User: The target is the archaeal DNA-binding protein ENH51_05420, possibly just one domain of it: MDELDALRKKRLAELQAQAGSEQAQAEQVAQAESQIKQILSQILTPESRSRLATIKMAKPEFASQVEMLLIQLVRSGQIQGKISDAQFKALLAKISTPKKDFNIRRV

The starting design is an 83-residue minibinder: SIEEELRKFAEKILRVLRKIIDKATKNPERSDKMIRYVRKMLKITIKELLKKGKSLETIKKVITLLVKKGLLEFIEEIQKSNN

A model of the two together, with the target as the first chain:
Amino acid sequence: MDELDALRKKRLAELQAQAGSEQAQAEQVAQAESQIKQILSQILTPESRSRLATIKMAKPEFASQVEMLLIQLVRSGQIQGKISDAQFKALLAKISTPKKDFNIRRV
Amino acid sequence: SIEEELRKFAEKILRVLRKIIDKATKNPERSDKMIRYVRKMLKITIKELLKKGKSLETIKKVITLLVKKGLLEFIEEIQKSNN
Repeated sequence: MDELDALRKKRLAELQAQAGSEQAQAEQVAQAESQIKQILSQILTPESRSRLATIKMAKPEFASQVEMLLIQLVRSGQIQGKISDAQFKALLAKISTPKKDFNIRRV
Repeated sequence: SIEEELRKFAEKILRVLRKIIDKATKNPERSDKMIRYVRKMLKITIKELLKKGKSLETIKKVITLLVKKGLLEFIEEIQKSNN
């Protein structure tokens, strides 16, 4: 068993043991939210953040896809500064265009 | 039911996560293990939040946050193992 698999098993066991602790869950959620907000604020203009907030209200699944893609792009180094709202809108259009995944769309 | 709706929502978010991590790694076994880990984590969390009487919207928010946190941790772990 490699170290990553062992860490994941340990974390799952800790999560199960903490199931009755509302404070532990709230802290974990707050930490995740703060971290994600910090990442997004470094790359999105205020206009783009407002646009994303509107999308979150109407299409939360799509908004999650956008946020995860942005996180990957920032952490991989493909984005190193703020992107313009025009660039953000182009990204939204590209993601919203239906693409067939080889394993999904055939049905 | 609320529980089934949350499971369908969680599976949709996991499919998105899979597409993203497949681009980040060329190892499908790592992707499979990550998705199984996150799915187990979500199952535990959804069950607990439903038991505590949390709303559908609150639980959906927590699901998306946990998946995004998992993505951050996955990318960091890949980068560390390459050093």

Where do they meet?

Advisor: The binder's three helices lie against a mostly helical site. Helix 1 faces target E61, Q65, M68 and Q72; helix 2 follows the target from D5 to Q25; and helix 3 reaches target V29 to I39 and E67 to R75. All structures and outcomes here come from computational prediction, with nothing measured in a lab.

User: Binder I20 rests against target M68 and Q72. What does I20→V do?

Advisor: Predicted affinity is about the same, so the starting design stays. Valine reaches the same residues, suggesting that the extra methyl group is dispensable.

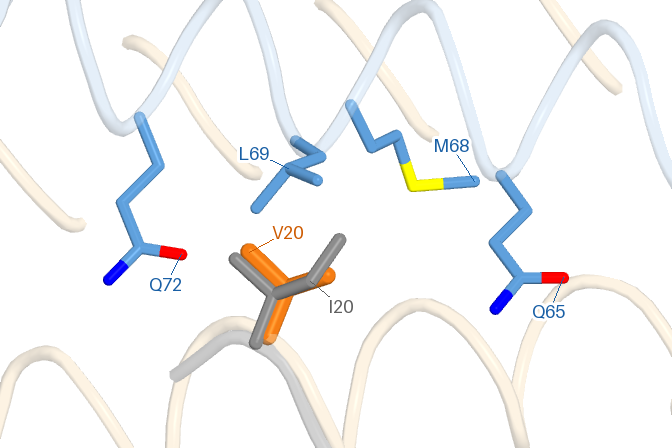
I20→V near target M68 and Q72, with the old side chain gray, the new one orange and target residues blue. These views use one predicted model apiece and draw its polar contacts as dashes; only those that persist from model to model count as bonds in the text.

User: What about K52→R/K61→S/K68→F? Binder K52 meets target E22 and Q25, K61 pairs with E33, and K68 lies against I36, M68 and I71 while pairing with E67.

Advisor: The modelled interaction gets much weaker, and no reliable arrangement emerges. Lost salt bridges could be responsible, but no single substitution can be blamed.

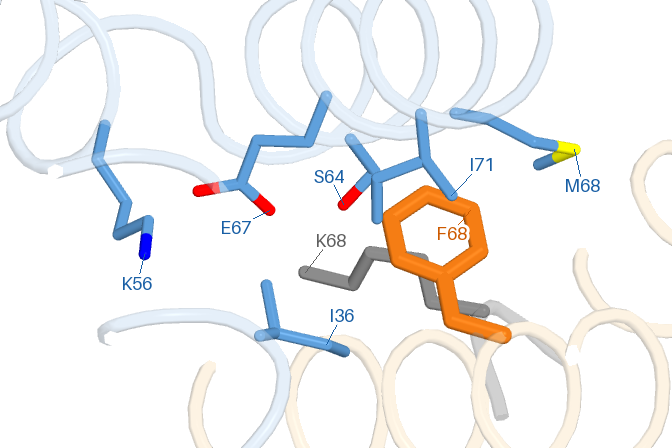
K68→F among target I36, E67, M68 and I71.

User: Binder M34 touches target R8, Y37 touches R8 and L12, and M41 touches L15. How does M34→W/Y37→D/M41→W fare?

Advisor: Predicted affinity is far lower. Binder W41 still meets target L15, but W34 and D37 only graze R8, and neighboring contacts with L12 and L15 disappear. Together, the substitutions probably disrupt helix 2's nonpolar fit.

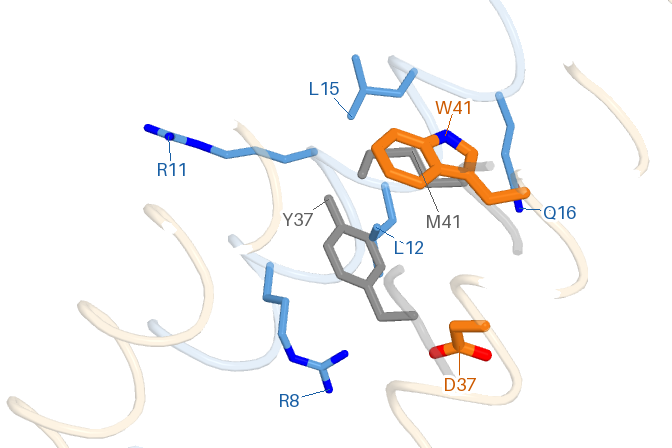
Y37→D/M41→W beside target R8, L12 and L15.

User: And E76→P, where the binder's glutamate just brushes target R75?

Advisor: It is predicted to be severely damaging, leaving the binder's placement uncertain. Proline lacks the backbone hydrogen a helix uses, so it likely distorts helix 3.

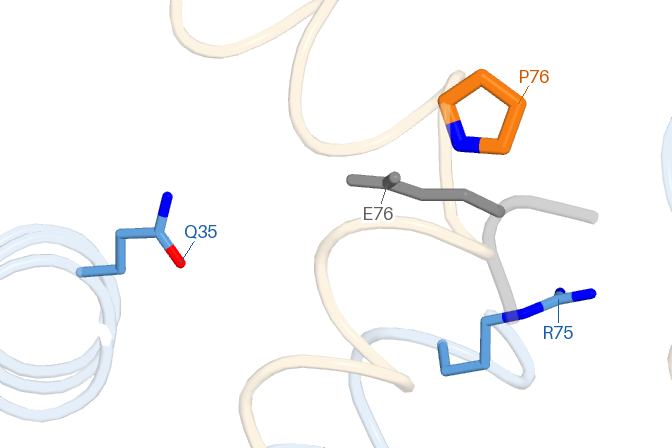
E76→P near target Q35 and R75.

User: Binder L17 leans on target M68. What happens with L17→V?

Advisor: Predicted affinity decreases sharply, with no dependable structure to inspect. Valine is shorter and less suited to helices, so it may compromise that contact or the binder's fold.

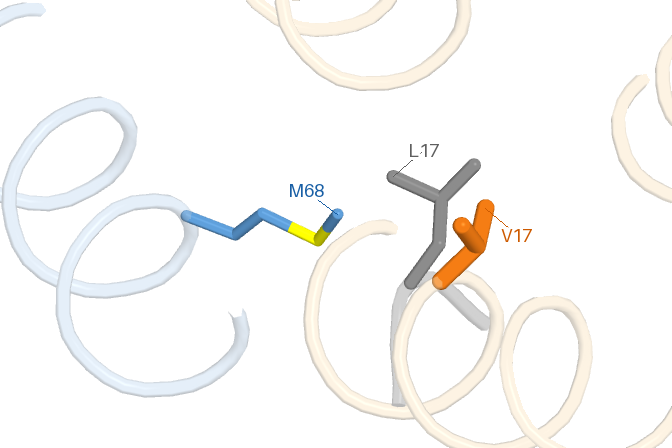
L17→V beside target M68.

User: Binder L49 is at the edge of contact with target Q25. Does L49→K matter?

Advisor: It is predicted to be tolerated, without a gain, and is not kept. Binder K49 hydrogen-bonds to target Q25 while binder K52 stops doing so, which looks like an even trade.

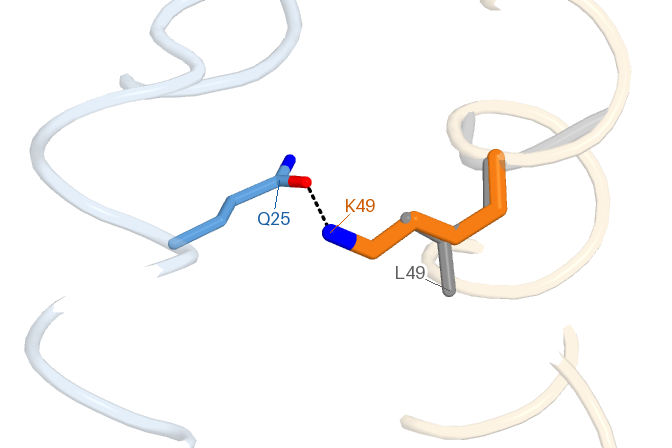
L49→K beside target Q25.

User: How about V16→A/K68→R/E73→D? Binder V16 touches target Q65 and M68, while K68 and E73 form salt bridges with target E67 and R11, respectively.

Advisor: The modelled interaction gets far weaker, and the binder has no clear placement. The charges are preserved, so altered reach or lost nonpolar contact may be the cause.

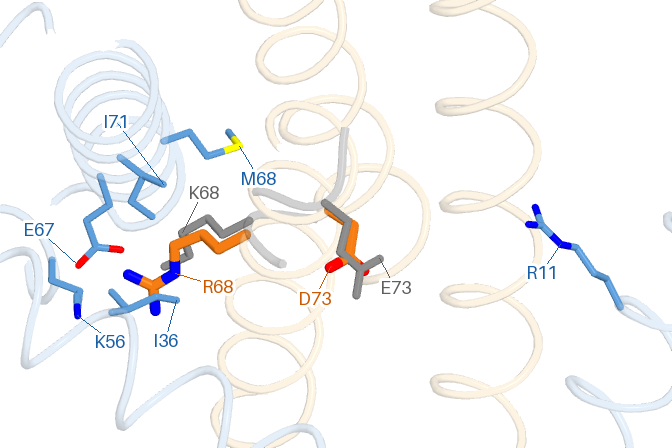
K68→R/E73→D with target R11, E67 and M68.

User: Binder L72 nestles among target Q35, I39, I71 and R75. What does L72→I give?

Advisor: Predicted affinity increases, making this the best design so far. Isoleucine keeps those contacts except R75, which binder E76 now meets. Binder K68 and I75 also gain target S64 and S76, though some contacts elsewhere vanish. Branching nearer the backbone may seat helix 3 better.

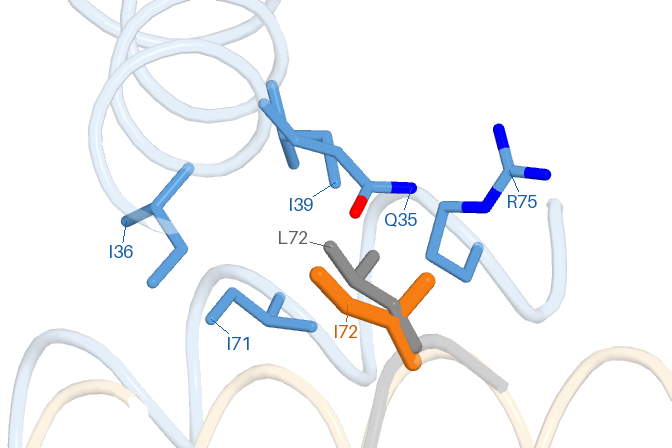
L72→I among target Q35, I39, I71 and R75.

User: From there, what about E48→L/K68→E/I72→K? Binder E48 touches target A19, K68 pairs with E67, and I72 lies against Q35, I39 and I71.

Advisor: The combination is predicted to be highly damaging, and its contacts cannot be read reliably. Plausibly, glutamate repels target E67 and lysine brings charge into a nonpolar patch.

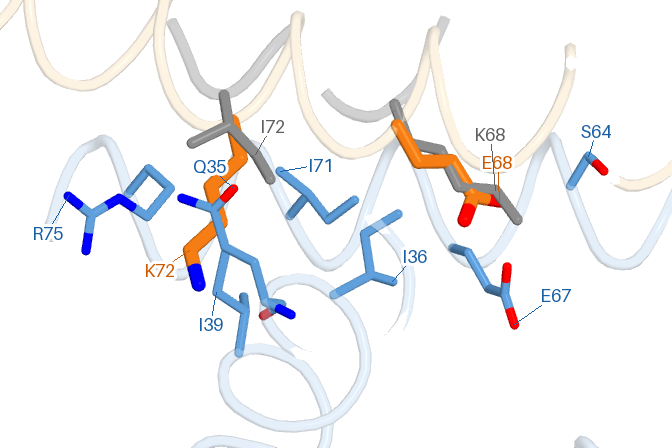
K68→E/I72→K overlaid on the earlier design's pose, near target I39, E67 and I71.

User: And K68→I alone? Besides pairing with target E67, that lysine touches I36, S64 and I71.

Advisor: Predicted affinity is lower than for the best design so far. Isoleucine contacts target I36, E67, M68 and I71 but cannot form the salt bridge, suggesting that nonpolar contact does not replace the charge.

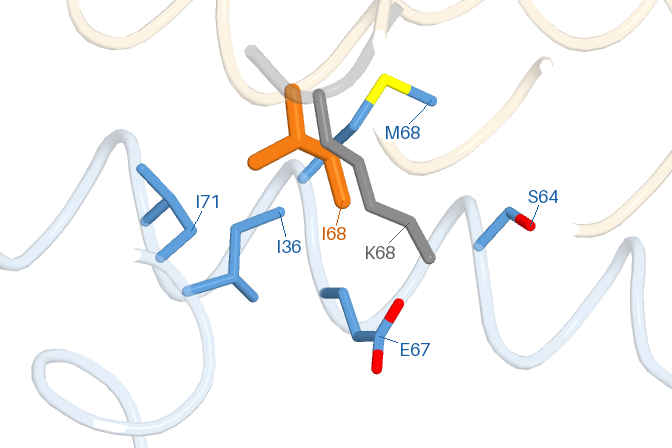
K68→I among target I36, E67, M68 and I71.

User: Binder Y37 lies against target R8 and L12. What follows from Y37→F?

Advisor: The modelled interaction gets weaker. Phenylalanine keeps both and adds target R11, while binder M34 loses R8 and I75 loses S76. The hydroxyl seems useful, though the contacts do not show why.

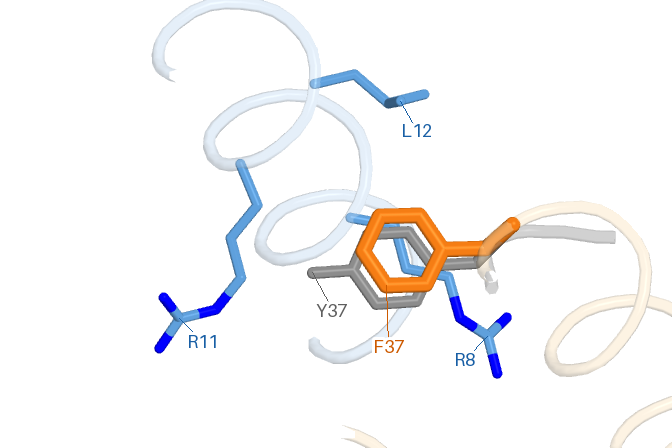
Y37→F beside target R8, R11 and L12.

User: What of A24→H/K52→T/E76→N? Binder A24 skims target Q72, K52 meets A19, E22 and Q25, and E76 pairs with R75.

Advisor: Predicted affinity decreases greatly. Binder H24 and N76 hydrogen-bond to target Q72 and R75, but T52 hardly reaches E22. The new bonds may not repay the loss of the lysine's hydrogen bonds and the R75 salt bridge.

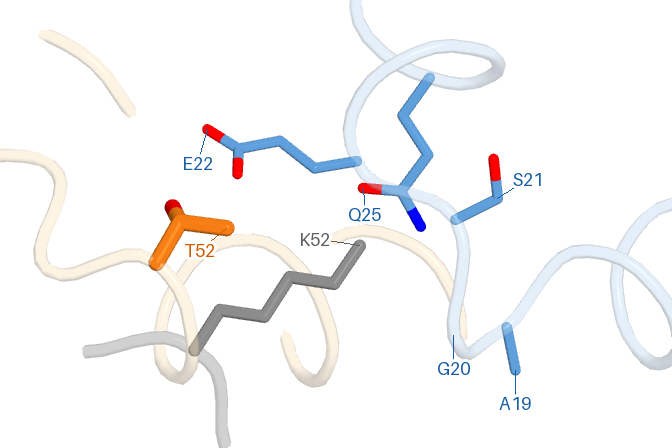
K52→T near target A19, E22 and Q25.

User: Binder M41 sits against target L15. How does M41→F do?

Advisor: It is predicted to be damaging. Phenylalanine finds no consistent target contact, and binder K40 loses target L12. A rigid ring may fit here less easily than flexible methionine.

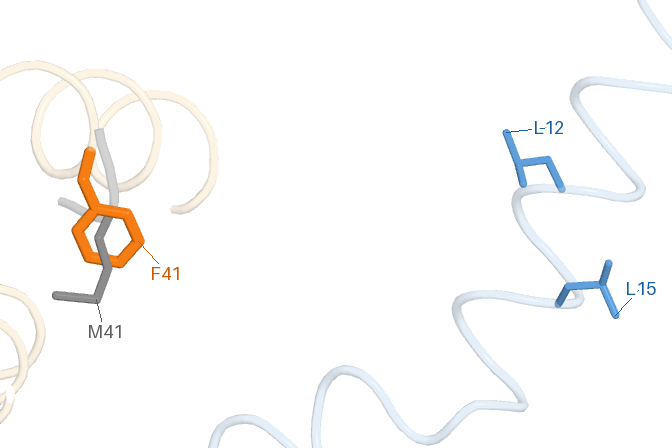
M41→F near target L12 and L15.

User: What about E48→S, where the binder's glutamate rests on target A19?

Advisor: The modelled interaction gets stronger, and this becomes the best design so far. Serine keeps that contact and hydrogen-bonds to target Q25 and the A19 backbone. A small polar side chain probably lets helix 2 settle closer.

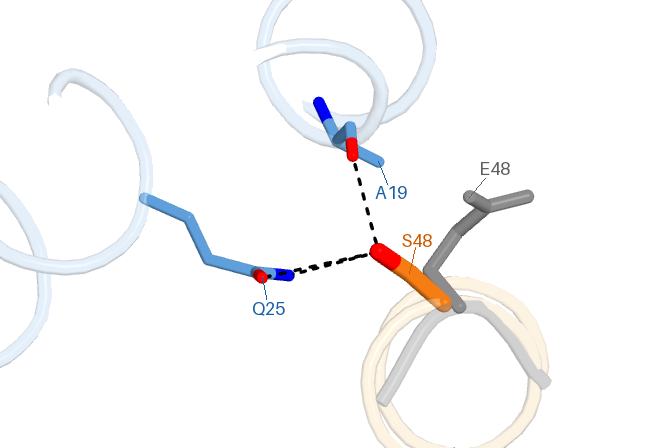
E48→S beside target A19 and Q25.

User: On that design, how does V16→Y/I44→L/I75→V fare? Binder V16 touches target Q65 and M68, I44 touches L15 and Q16, and I75 touches I71, Q72 and R75.

Advisor: Predicted affinity is lower, so these are dropped. Binder Y16 and L44 keep their partners, while V75 trades target I71 for S76. Losing that nonpolar contact might contribute, but the effects cannot be separated.

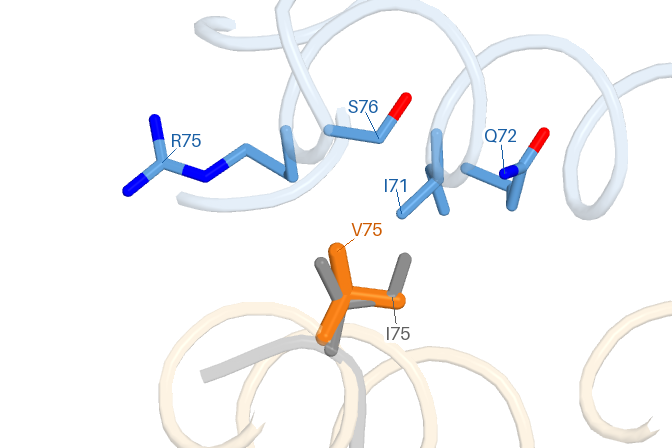
I75→V among target I71, Q72, R75 and S76.

User: And I20→V/K52→R/L65→I? Binder I20 meets target M68 and Q72, K52 meets A19, E22 and Q25, and L65 meets E33.

Advisor: Together they are predicted to be advantageous, and they are kept. Binder V20 and R52 retain their partners, while I65 adds target V29 and A32. That broader nonpolar contact could explain the gain, though no design isolates it.

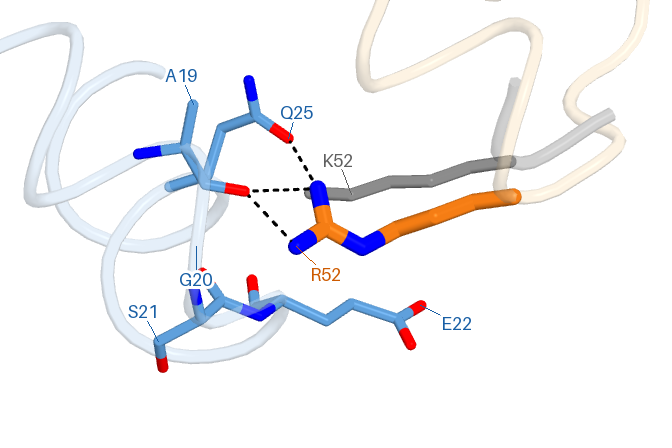
K52→R beside target A19, E22 and Q25.

User: Which design comes out best overall?

Advisor: The one carrying I20→V/E48→S/K52→R/L65→I/L72→I, with predicted affinity far higher than at the start: SIEEELRKFAEKILRVLRKVIDKATKNPERSDKMIRYVRKMLKITIKSLLKRGKSLETIKKVITILVKKGLIEFIEEIQKSNN

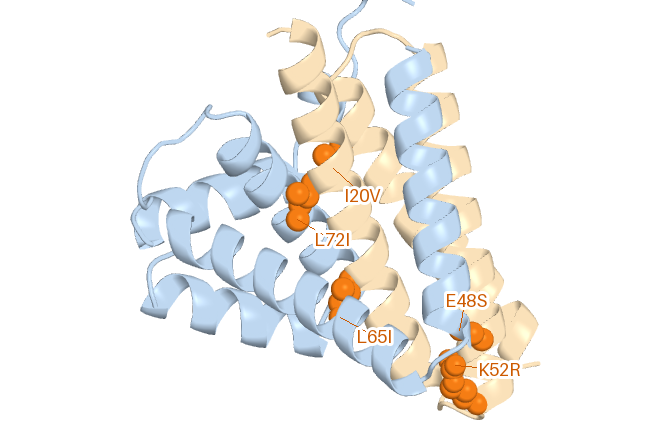
The final complex, with the target pale blue, the binder pale orange and substituted side chains as orange spheres.

User: What does this target want from a binder?

Advisor: The predictions favor closely fitted nonpolar side chains bordered by polar ones. On helix 1, binder V16, L17 and valine or isoleucine at 20 cover target M68. On helix 3, binder I65 meets target V29 and A32, I72 meets Q35 and I39, and L71 and I75 meet target I71. Lysine is favored at binder 68, offering both a nonpolar stem and a charge for target E67, while binder E73 and E77 pair with target arginines.

On helix 2, the predictions favor tyrosine at 37 and methionine at 41 against target L12 and L15, a small hydrogen-bonding residue at 48 for target Q25, and a long, positive one at 52 near target E22.

They disfavor proline at binder 76, valine at 17, phenylalanine at 37 or 41, and removing the positive charge at 68.